Student: The target is a DUF1893 domain-containing protein from Bacteroidales.

Target sequence: MMGELVSLLHEGGYSLVLQKDGKIHTFSERGVADLYRLRSENPELLQGAFLADKVVGKGVAALMILGGVAELHADVISEPALSLLAESPVRVSYGEKVPSIRNRARTGFCPLETLCKDAKTAAQCLPLIDEFVNSMKK

Starting minibinder: SEYEMFRTLLRAFLEQFYDDEEELNEFFNEFIERLEEKEDMDERIIKIMYAFYEGERDKPEDLWEYVQ

The two are predicted to dock like this:
């Protein structure tokens, strides 16, 4: 099951593949944008879902935890994201673990990773994610 | 607040290039002063945060274009 999602993620060129109740959904935006919208508009889709995601940082991990995701495979996951997930019931596998997620160009810091740096729980990340996502929509 | 979030990100960006806190603060304060003088400050802040997210700027000197 997870192997099929990971194959689709890679072969389809998606950023995120989600399975809920046997139905597969695909997304090509970055995981934070799609996950944030899903949590707001279709939260039932995340609950108990299986996710394959290319890049998982702390903010994305927080949204998965709060959404009730059952299992995650990440091609790349940051140590802060893993630490957060370790305190949750989410089953996690990954291809590569990194100290922190970088920006899209991989030249520097990731804003969301920086903003959530000192948060201890997924719930503490949420208002920071809210503020960041909403500022970018303007 | 959105402005405080921006200031946090700006400082984090500059910390990648400046080990000396006095030098960092000099750049930071001058940049903020020029930015706060702009009538469209909020629009400029959004563009800068987007640039940070995309990785469109890779050195401090590039930031001055946002306050011209």
């Amino acid at each position: 099951m997870m192997g099929e999602l990971v194959s689709l993620l890679h072969e389809g060129g998606y950023s995120l593949v989600l399975q809920k109740d046997g139905k597969i959904h695909t997304f090509s935006e970055r995981g934070v944008a799609d996950l944030y919208r899903l949590r707001s508009e279709n939260p039932e889709l995340l609950q108990g879902a299986f996710l394959a995601d290319k890049v998982v940082g702390k903010g994305v991990a927080a949204l998965m935890i709060l959404g009730g995701v059952a299992e995650l495979h990440a091609d790349v996951i940051s140590e802060p994201a893993l630490s957060l997930l370790a305190e949750s019931p989410v089953r996690v596998s990954y291809g590569e673990k990194v100290p922190s997620i970088r920006n899209r160009a991989r030249t520097g810091f990731c804003p969301l990773e920086t903003l959530c740096k000192d948060a201890k729980t997924a719930a503490q990340c949420l208002p920071l994610i809210d503020e960041f996502v909403n500022s970018m929509k303007k | 607040s959105e402005y405080e979030m921006f200031r946090t990100l700006l400082r984090a960006f500059l910390e990648q290039f400046y080990d000396d806190e006095e030098e960092l603060n000099e750049f930071f304060n001058e940049f903020i002063e020029r930015l706060e003088e702009k009538e469209d400050m909020d629009e400029r802040i959004i563009k800068i945060m987007y640039a940070f997210y995309e990785g469109e700027r890779d050195k401090p000197e590039d930031l001055w274009e946002y306050v011209q």

All structures and binding effects here are predictions and may be mistaken.

What happens in the first trial, which changes the binder's tyrosine 53 to leucine?

Tutor: Predicted binding is essentially unchanged, so tyrosine stays. From helix 3, either side chain rests against the target's Pro111 and Phe132. Leucine adds contact with target Arg104, including a hydrogen bond between backbones, without evident benefit.

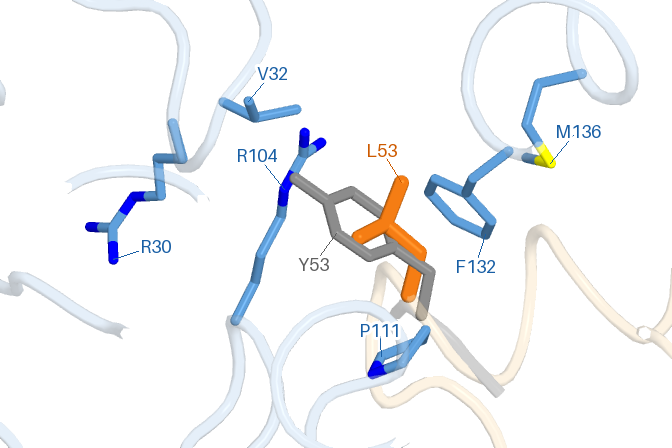
Tyrosine 53 to leucine, with the old side chain gray, the new one orange, and target residues including Arg104, Pro111 and Phe132 blue. The close-ups each come from a single predicted structure, whose polar contacts are dashed; the description keeps to bonds found in a majority of the models.

Student: What about isoleucine 46 to serine, in the same helix?

Tutor: Predicted affinity rises sharply, making this the best design so far. Isoleucine lies against target Lys138, whereas serine hydrogen-bonds to the backbone of target Ser135 and Met136. A small hydroxyl probably suits the exposed backbone at this helix end. Binder Met49 also gains packing against target Phe132 and Ser135, and binder Tyr53 bonds to the backbone of target Arg30.

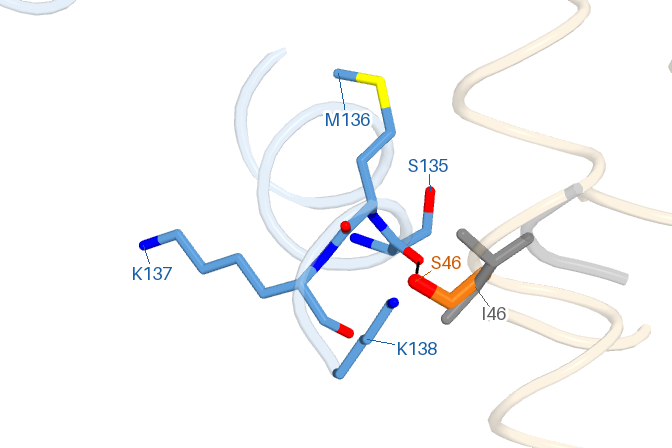
Isoleucine 46 to serine, beside target Ser135, Met136 and Lys138.

Student: With serine in place, what do glutamate 2 to alanine and glutamate 54 to threonine do together?

Tutor: The pair is predicted to improve binding, and both are kept. In helix 1, Ala2 retains the backbone hydrogen bond to target Glu131 but sheds glutamate's packing there and on Ser135. Thr54 gives up a salt bridge and only grazes target Arg30. Removing a negative charge near Glu131 may help, though this trial cannot separate the edits.

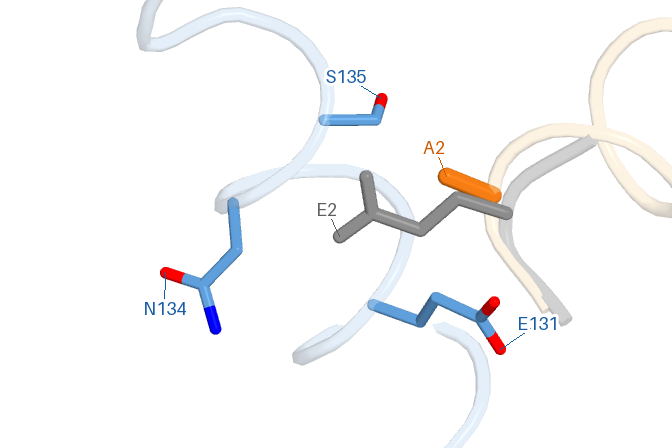
Glutamate 2 to alanine, near target Glu131 and Ser135.

Student: And serine 46 to isoleucine with threonine 54 to leucine?

Tutor: Predicted affinity falls steeply, so neither is kept. Ile46 touches target Met136 but cannot make serine's hydrogen bonds, while Leu54 only skims target Arg30 and Ala105. Given the earlier single edit at 46, losing serine is the likelier cause.

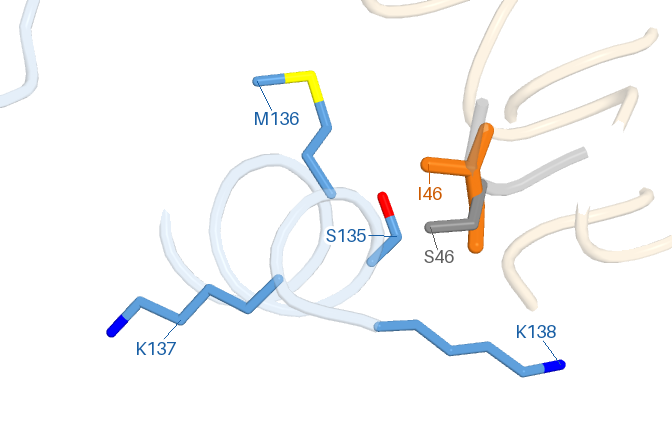
Serine 46 to isoleucine, with target Ser135 through Lys138.

Student: How does arginine 57 to leucine fare?

Tutor: Predicted binding is about the same, and arginine remains. In this binder loop, arginine has no lasting target partner, and leucine scarcely reaches target Arg104.

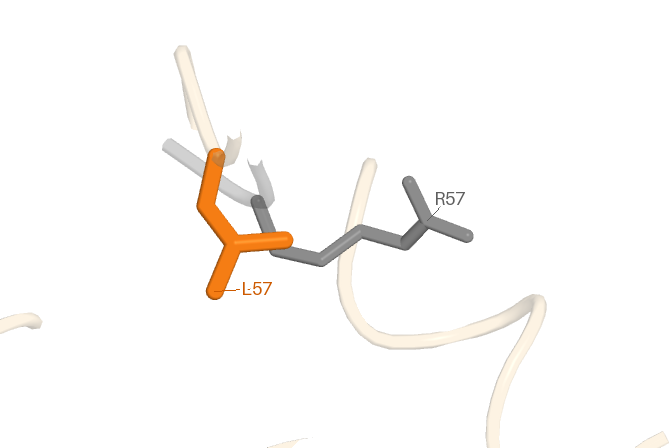
Arginine 57 to leucine, with no target residue near enough to draw.

Student: What about leucine 9 to arginine?

Tutor: It is predicted to impair binding severely, and is dropped. Leu9, in helix 1, nestles among the target's Phe109, Pro111, Thr114, Leu115 and Phe132. The arginine variant cannot be placed reliably, so its contacts are unknown, but burying a charge in that mostly nonpolar patch is probably costly.

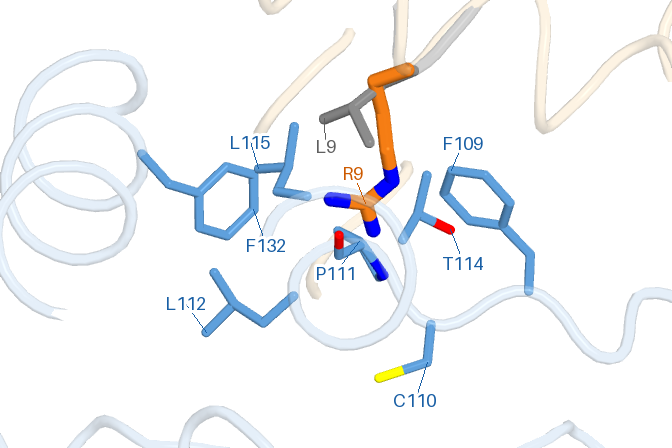
Leucine 9 to arginine, overlaid on the earlier design's pose among target Phe109, Pro111, Leu115 and Phe132.

Student: And alanine 2 to lysine?

Tutor: Predicted affinity holds about level, so alanine stays. Lysine keeps the backbone bond to target Glu131 and adds contact with Ser135. A positive charge here seems to offer little over a neutral residue.

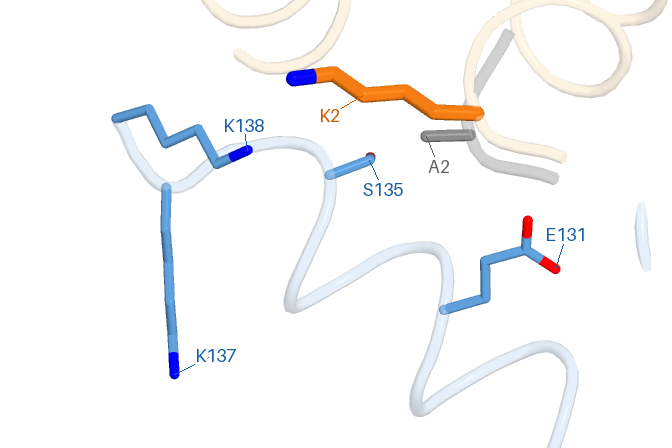
Alanine 2 to lysine, near target Glu131 and Ser135.

Student: What comes of threonine 54 to glutamate with arginine 57 to leucine?

Tutor: Predicted binding is improved, and both join the best design so far. Glu54 restores the salt bridge to target Arg30, while Leu57 just brushes target Thr107. Since Leu57 alone makes little difference, the salt bridge is the likelier source, although the edits could cooperate. That also suggests Ala2 drives the gain in its earlier pairing with Thr54.

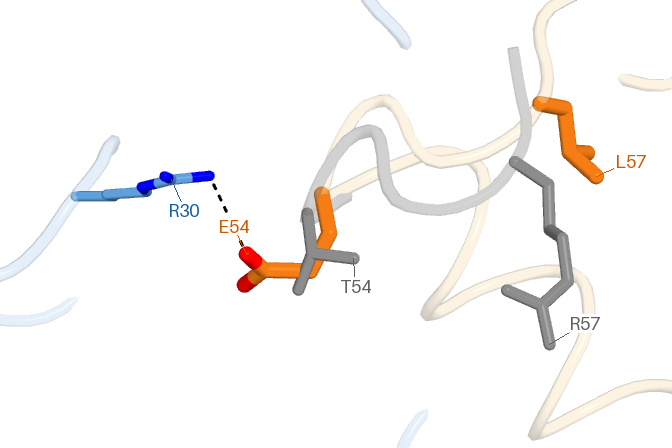
Threonine 54 to glutamate and arginine 57 to leucine, with target Arg30.

Student: From there, what does leucine 9 to isoleucine do?

Tutor: Predicted binding is greatly reduced, so leucine stays. Isoleucine still meets target Phe109, Pro111, Leu115 and Phe132 but loses Thr114, and binder Ser1 loses its backbone bond to target Glu131. Both side chains are hydrophobic and equal in size, so shape seems to matter: branching nearer the backbone may spoil the fit.

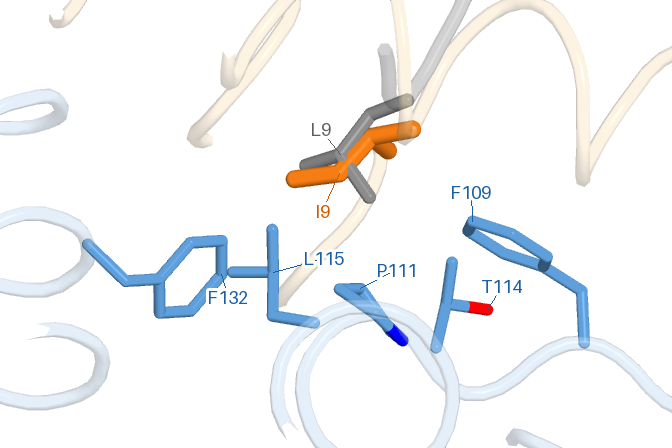
Leucine 9 to isoleucine, among target Phe109, Pro111, Thr114, Leu115 and Phe132.

Student: And phenylalanine 13 to tyrosine?

Tutor: There is little change in predicted binding, and phenylalanine is retained. Either ring leans from helix 1 onto target Phe109. The added hydroxyl appears tolerated, although binder Ala12 loses its own contact with that residue.

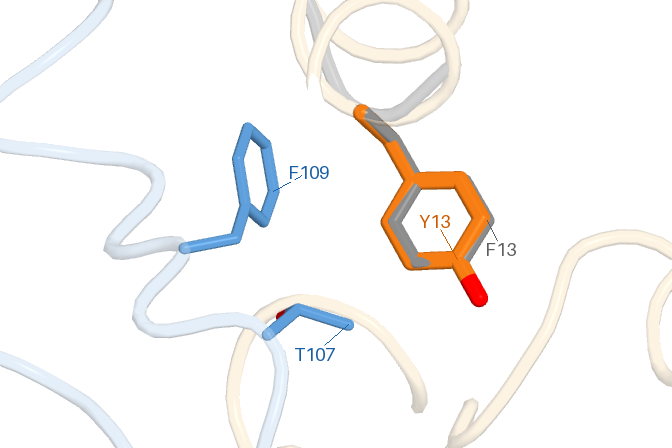
Phenylalanine 13 to tyrosine, beside target Thr107 and Phe109.

Student: What about methionine 49 to arginine with phenylalanine 52 to tyrosine?

Tutor: Predicted affinity falls a long way, and both are discarded. In helix 3, Met49 sits against target Phe132 and Ser135, and Phe52 against target Phe109. No dependable arrangement emerges for the variant. A charge beside Phe132 is a plausible problem, but neither edit is tested alone.

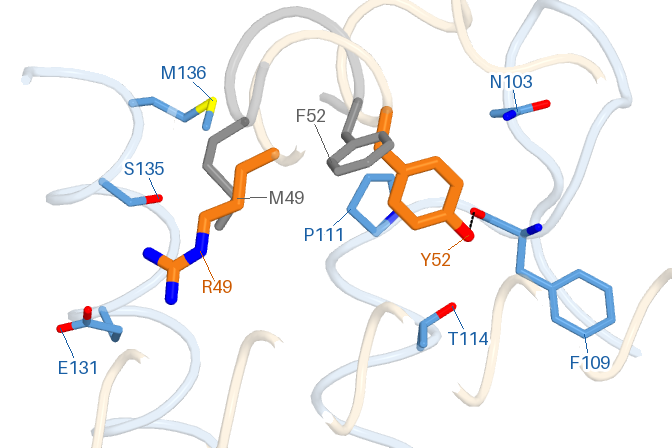
Methionine 49 to arginine and phenylalanine 52 to tyrosine, with target residues including Phe109, Ser135 and Met136.

Student: How does glutamine 16 to aspartate turn out?

Tutor: Predicted binding is roughly unchanged, so glutamine stays. From helix 1 it lies along target Thr107 and Phe109, while the shorter aspartate makes only glancing contact with that loop. This packing apparently contributes little.

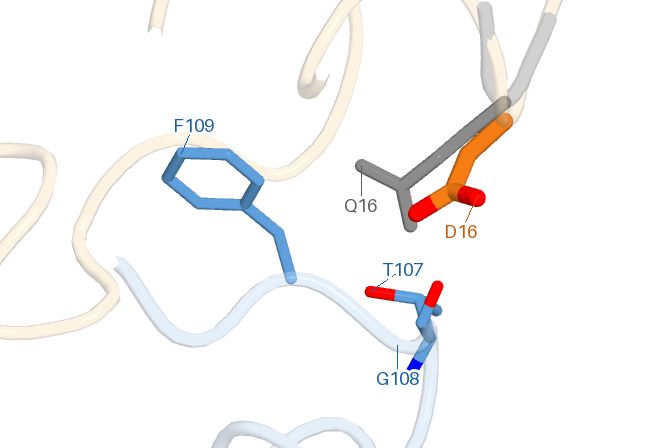
Glutamine 16 to aspartate, beside target Thr107, Gly108 and Phe109.

Student: And methionine 49 to glycine?

Tutor: That edit is predicted to impair binding heavily, and is not kept. Glycine hardly reaches target Phe132 and Met136. The binder shifts, and its Ser1 and Ala2 lose their backbone bonds to target Glu131. Methionine's bulk probably helps seat the binder, and glycine may also loosen the helix.

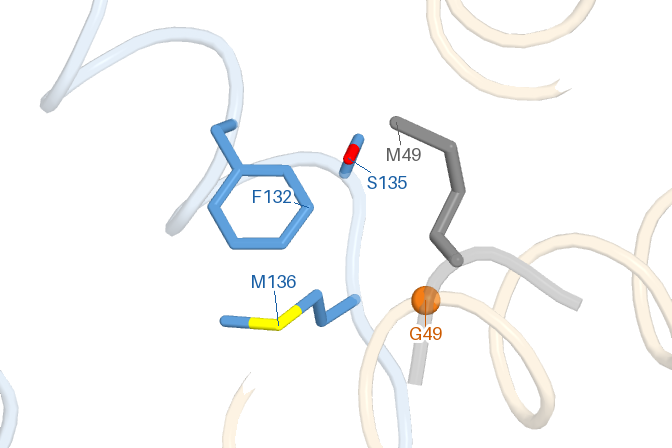
Methionine 49 to glycine, facing target Phe132, Ser135 and Met136.

Student: What happens with methionine 5 to alanine plus methionine 49 to phenylalanine?

Tutor: Predicted binding is much reduced, so both methionines remain. Met5 extends from helix 1 to target Leu115, Leu128, Glu131 and Phe132, whereas alanine only brushes Leu115 and Glu131. Phe49 keeps methionine's partners and adds target Met136. A cavity at 5 could explain the loss, as could a rigid ring fitting poorly at 49.

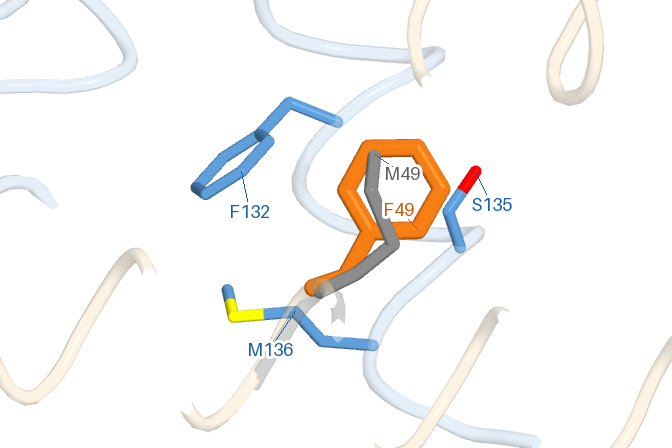
Methionine 49 to phenylalanine, facing target Phe132, Ser135 and Met136.

Student: And methionine 49 to asparagine with phenylalanine 52 to valine?

Tutor: Predicted affinity falls sharply, and the pair is dropped. Asn49 hydrogen-bonds to target Ser135 but no longer covers Phe132, while the smaller Val52 still meets target Phe109. The new bond seemingly cannot replace the lost nonpolar bulk, though either edit could be responsible.

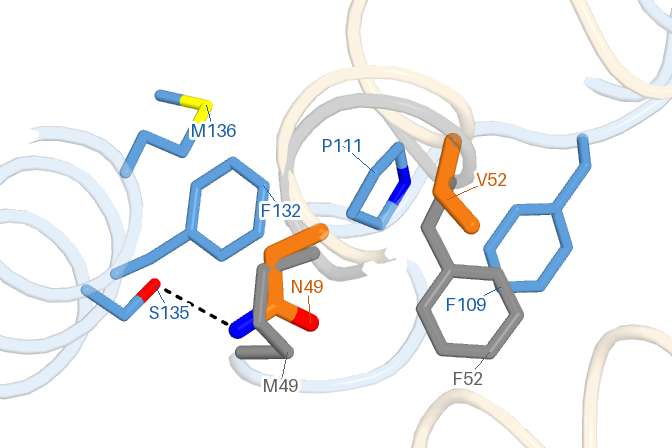
Methionine 49 to asparagine and phenylalanine 52 to valine, near target Phe109, Phe132 and Ser135.

Student: What about leucine 9 to threonine with glutamine 16 to alanine?

Tutor: Together they are predicted to impair binding greatly, and neither is kept. Of leucine's target partners, Thr9 retains only Phe109, and Ala16 just grazes target Thr107. New backbone hydrogen bonds to target Asn103 and Arg104 do not compensate. Position 9 is the stronger suspect, since it is sensitive to single edits while 16 tolerates aspartate.

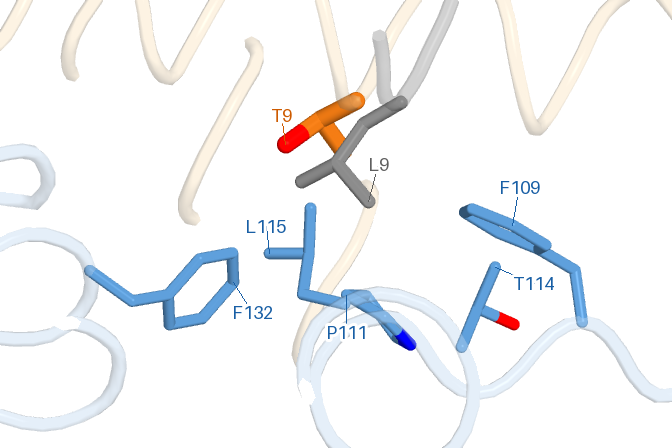
Leucine 9 to threonine, among target Phe109, Pro111, Thr114, Leu115 and Phe132.

Student: And phenylalanine 13 to valine with aspartate 58 to leucine?

Tutor: Predicted binding is strongly reduced, so both are set aside. Val13 still touches target Phe109. In the binder's loop, Leu58 skims target Arg106 and Thr107 as aspartate does, plus Ala105. These similar contacts explain neither the loss nor which edit causes it.

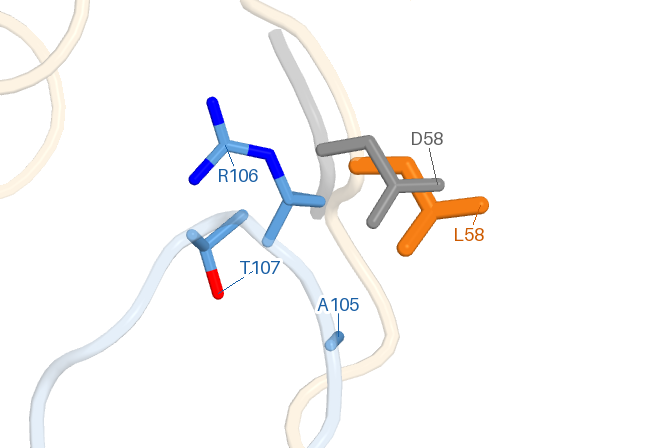
Aspartate 58 to leucine, near target Ala105, Arg106 and Thr107.

Student: Which design ranks highest overall?

Tutor: The one carrying glutamate 2 to alanine, isoleucine 46 to serine and arginine 57 to leucine, with Glu54 back in place. Its predicted binding is greatly improved over the start.

Final sequence: SAYEMFRTLLRAFLEQFYDDEEELNEFFNEFIERLEEKEDMDERISKIMYAFYEGELDKPEDLWEYVQ

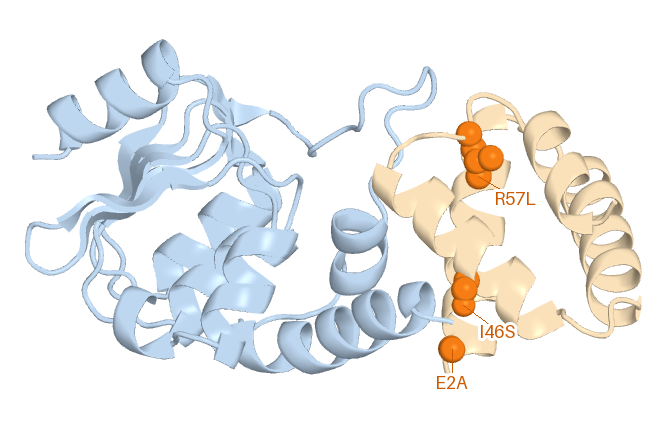
The final complex, with the target pale blue, the binder pale orange and side chains that differ from the start as orange spheres.

Student: What does this target want from a binder?

Tutor: The predictions favor well-fitted nonpolar side chains against the target's Phe109, Pro111, Leu115 and Phe132. On the binder, that most clearly means leucine at 9 and methionine at 49. Met5 and aromatic rings at 13 and 52 look worth keeping too, though their losses appear only in paired edits.

Around that core, the predictions favor serine at 46 to hydrogen-bond with the target backbone near Ser135, probably glutamate at 54 to pair with target Arg30, and probably no negative charge at 2, beside target Glu131. Binder positions 16, 53 and 57 tolerate the replacements tried singly. For predicted affinity, the things to avoid are isoleucine at 46, charge or branching near the backbone at 9, and stripping the nonpolar bulk from 49.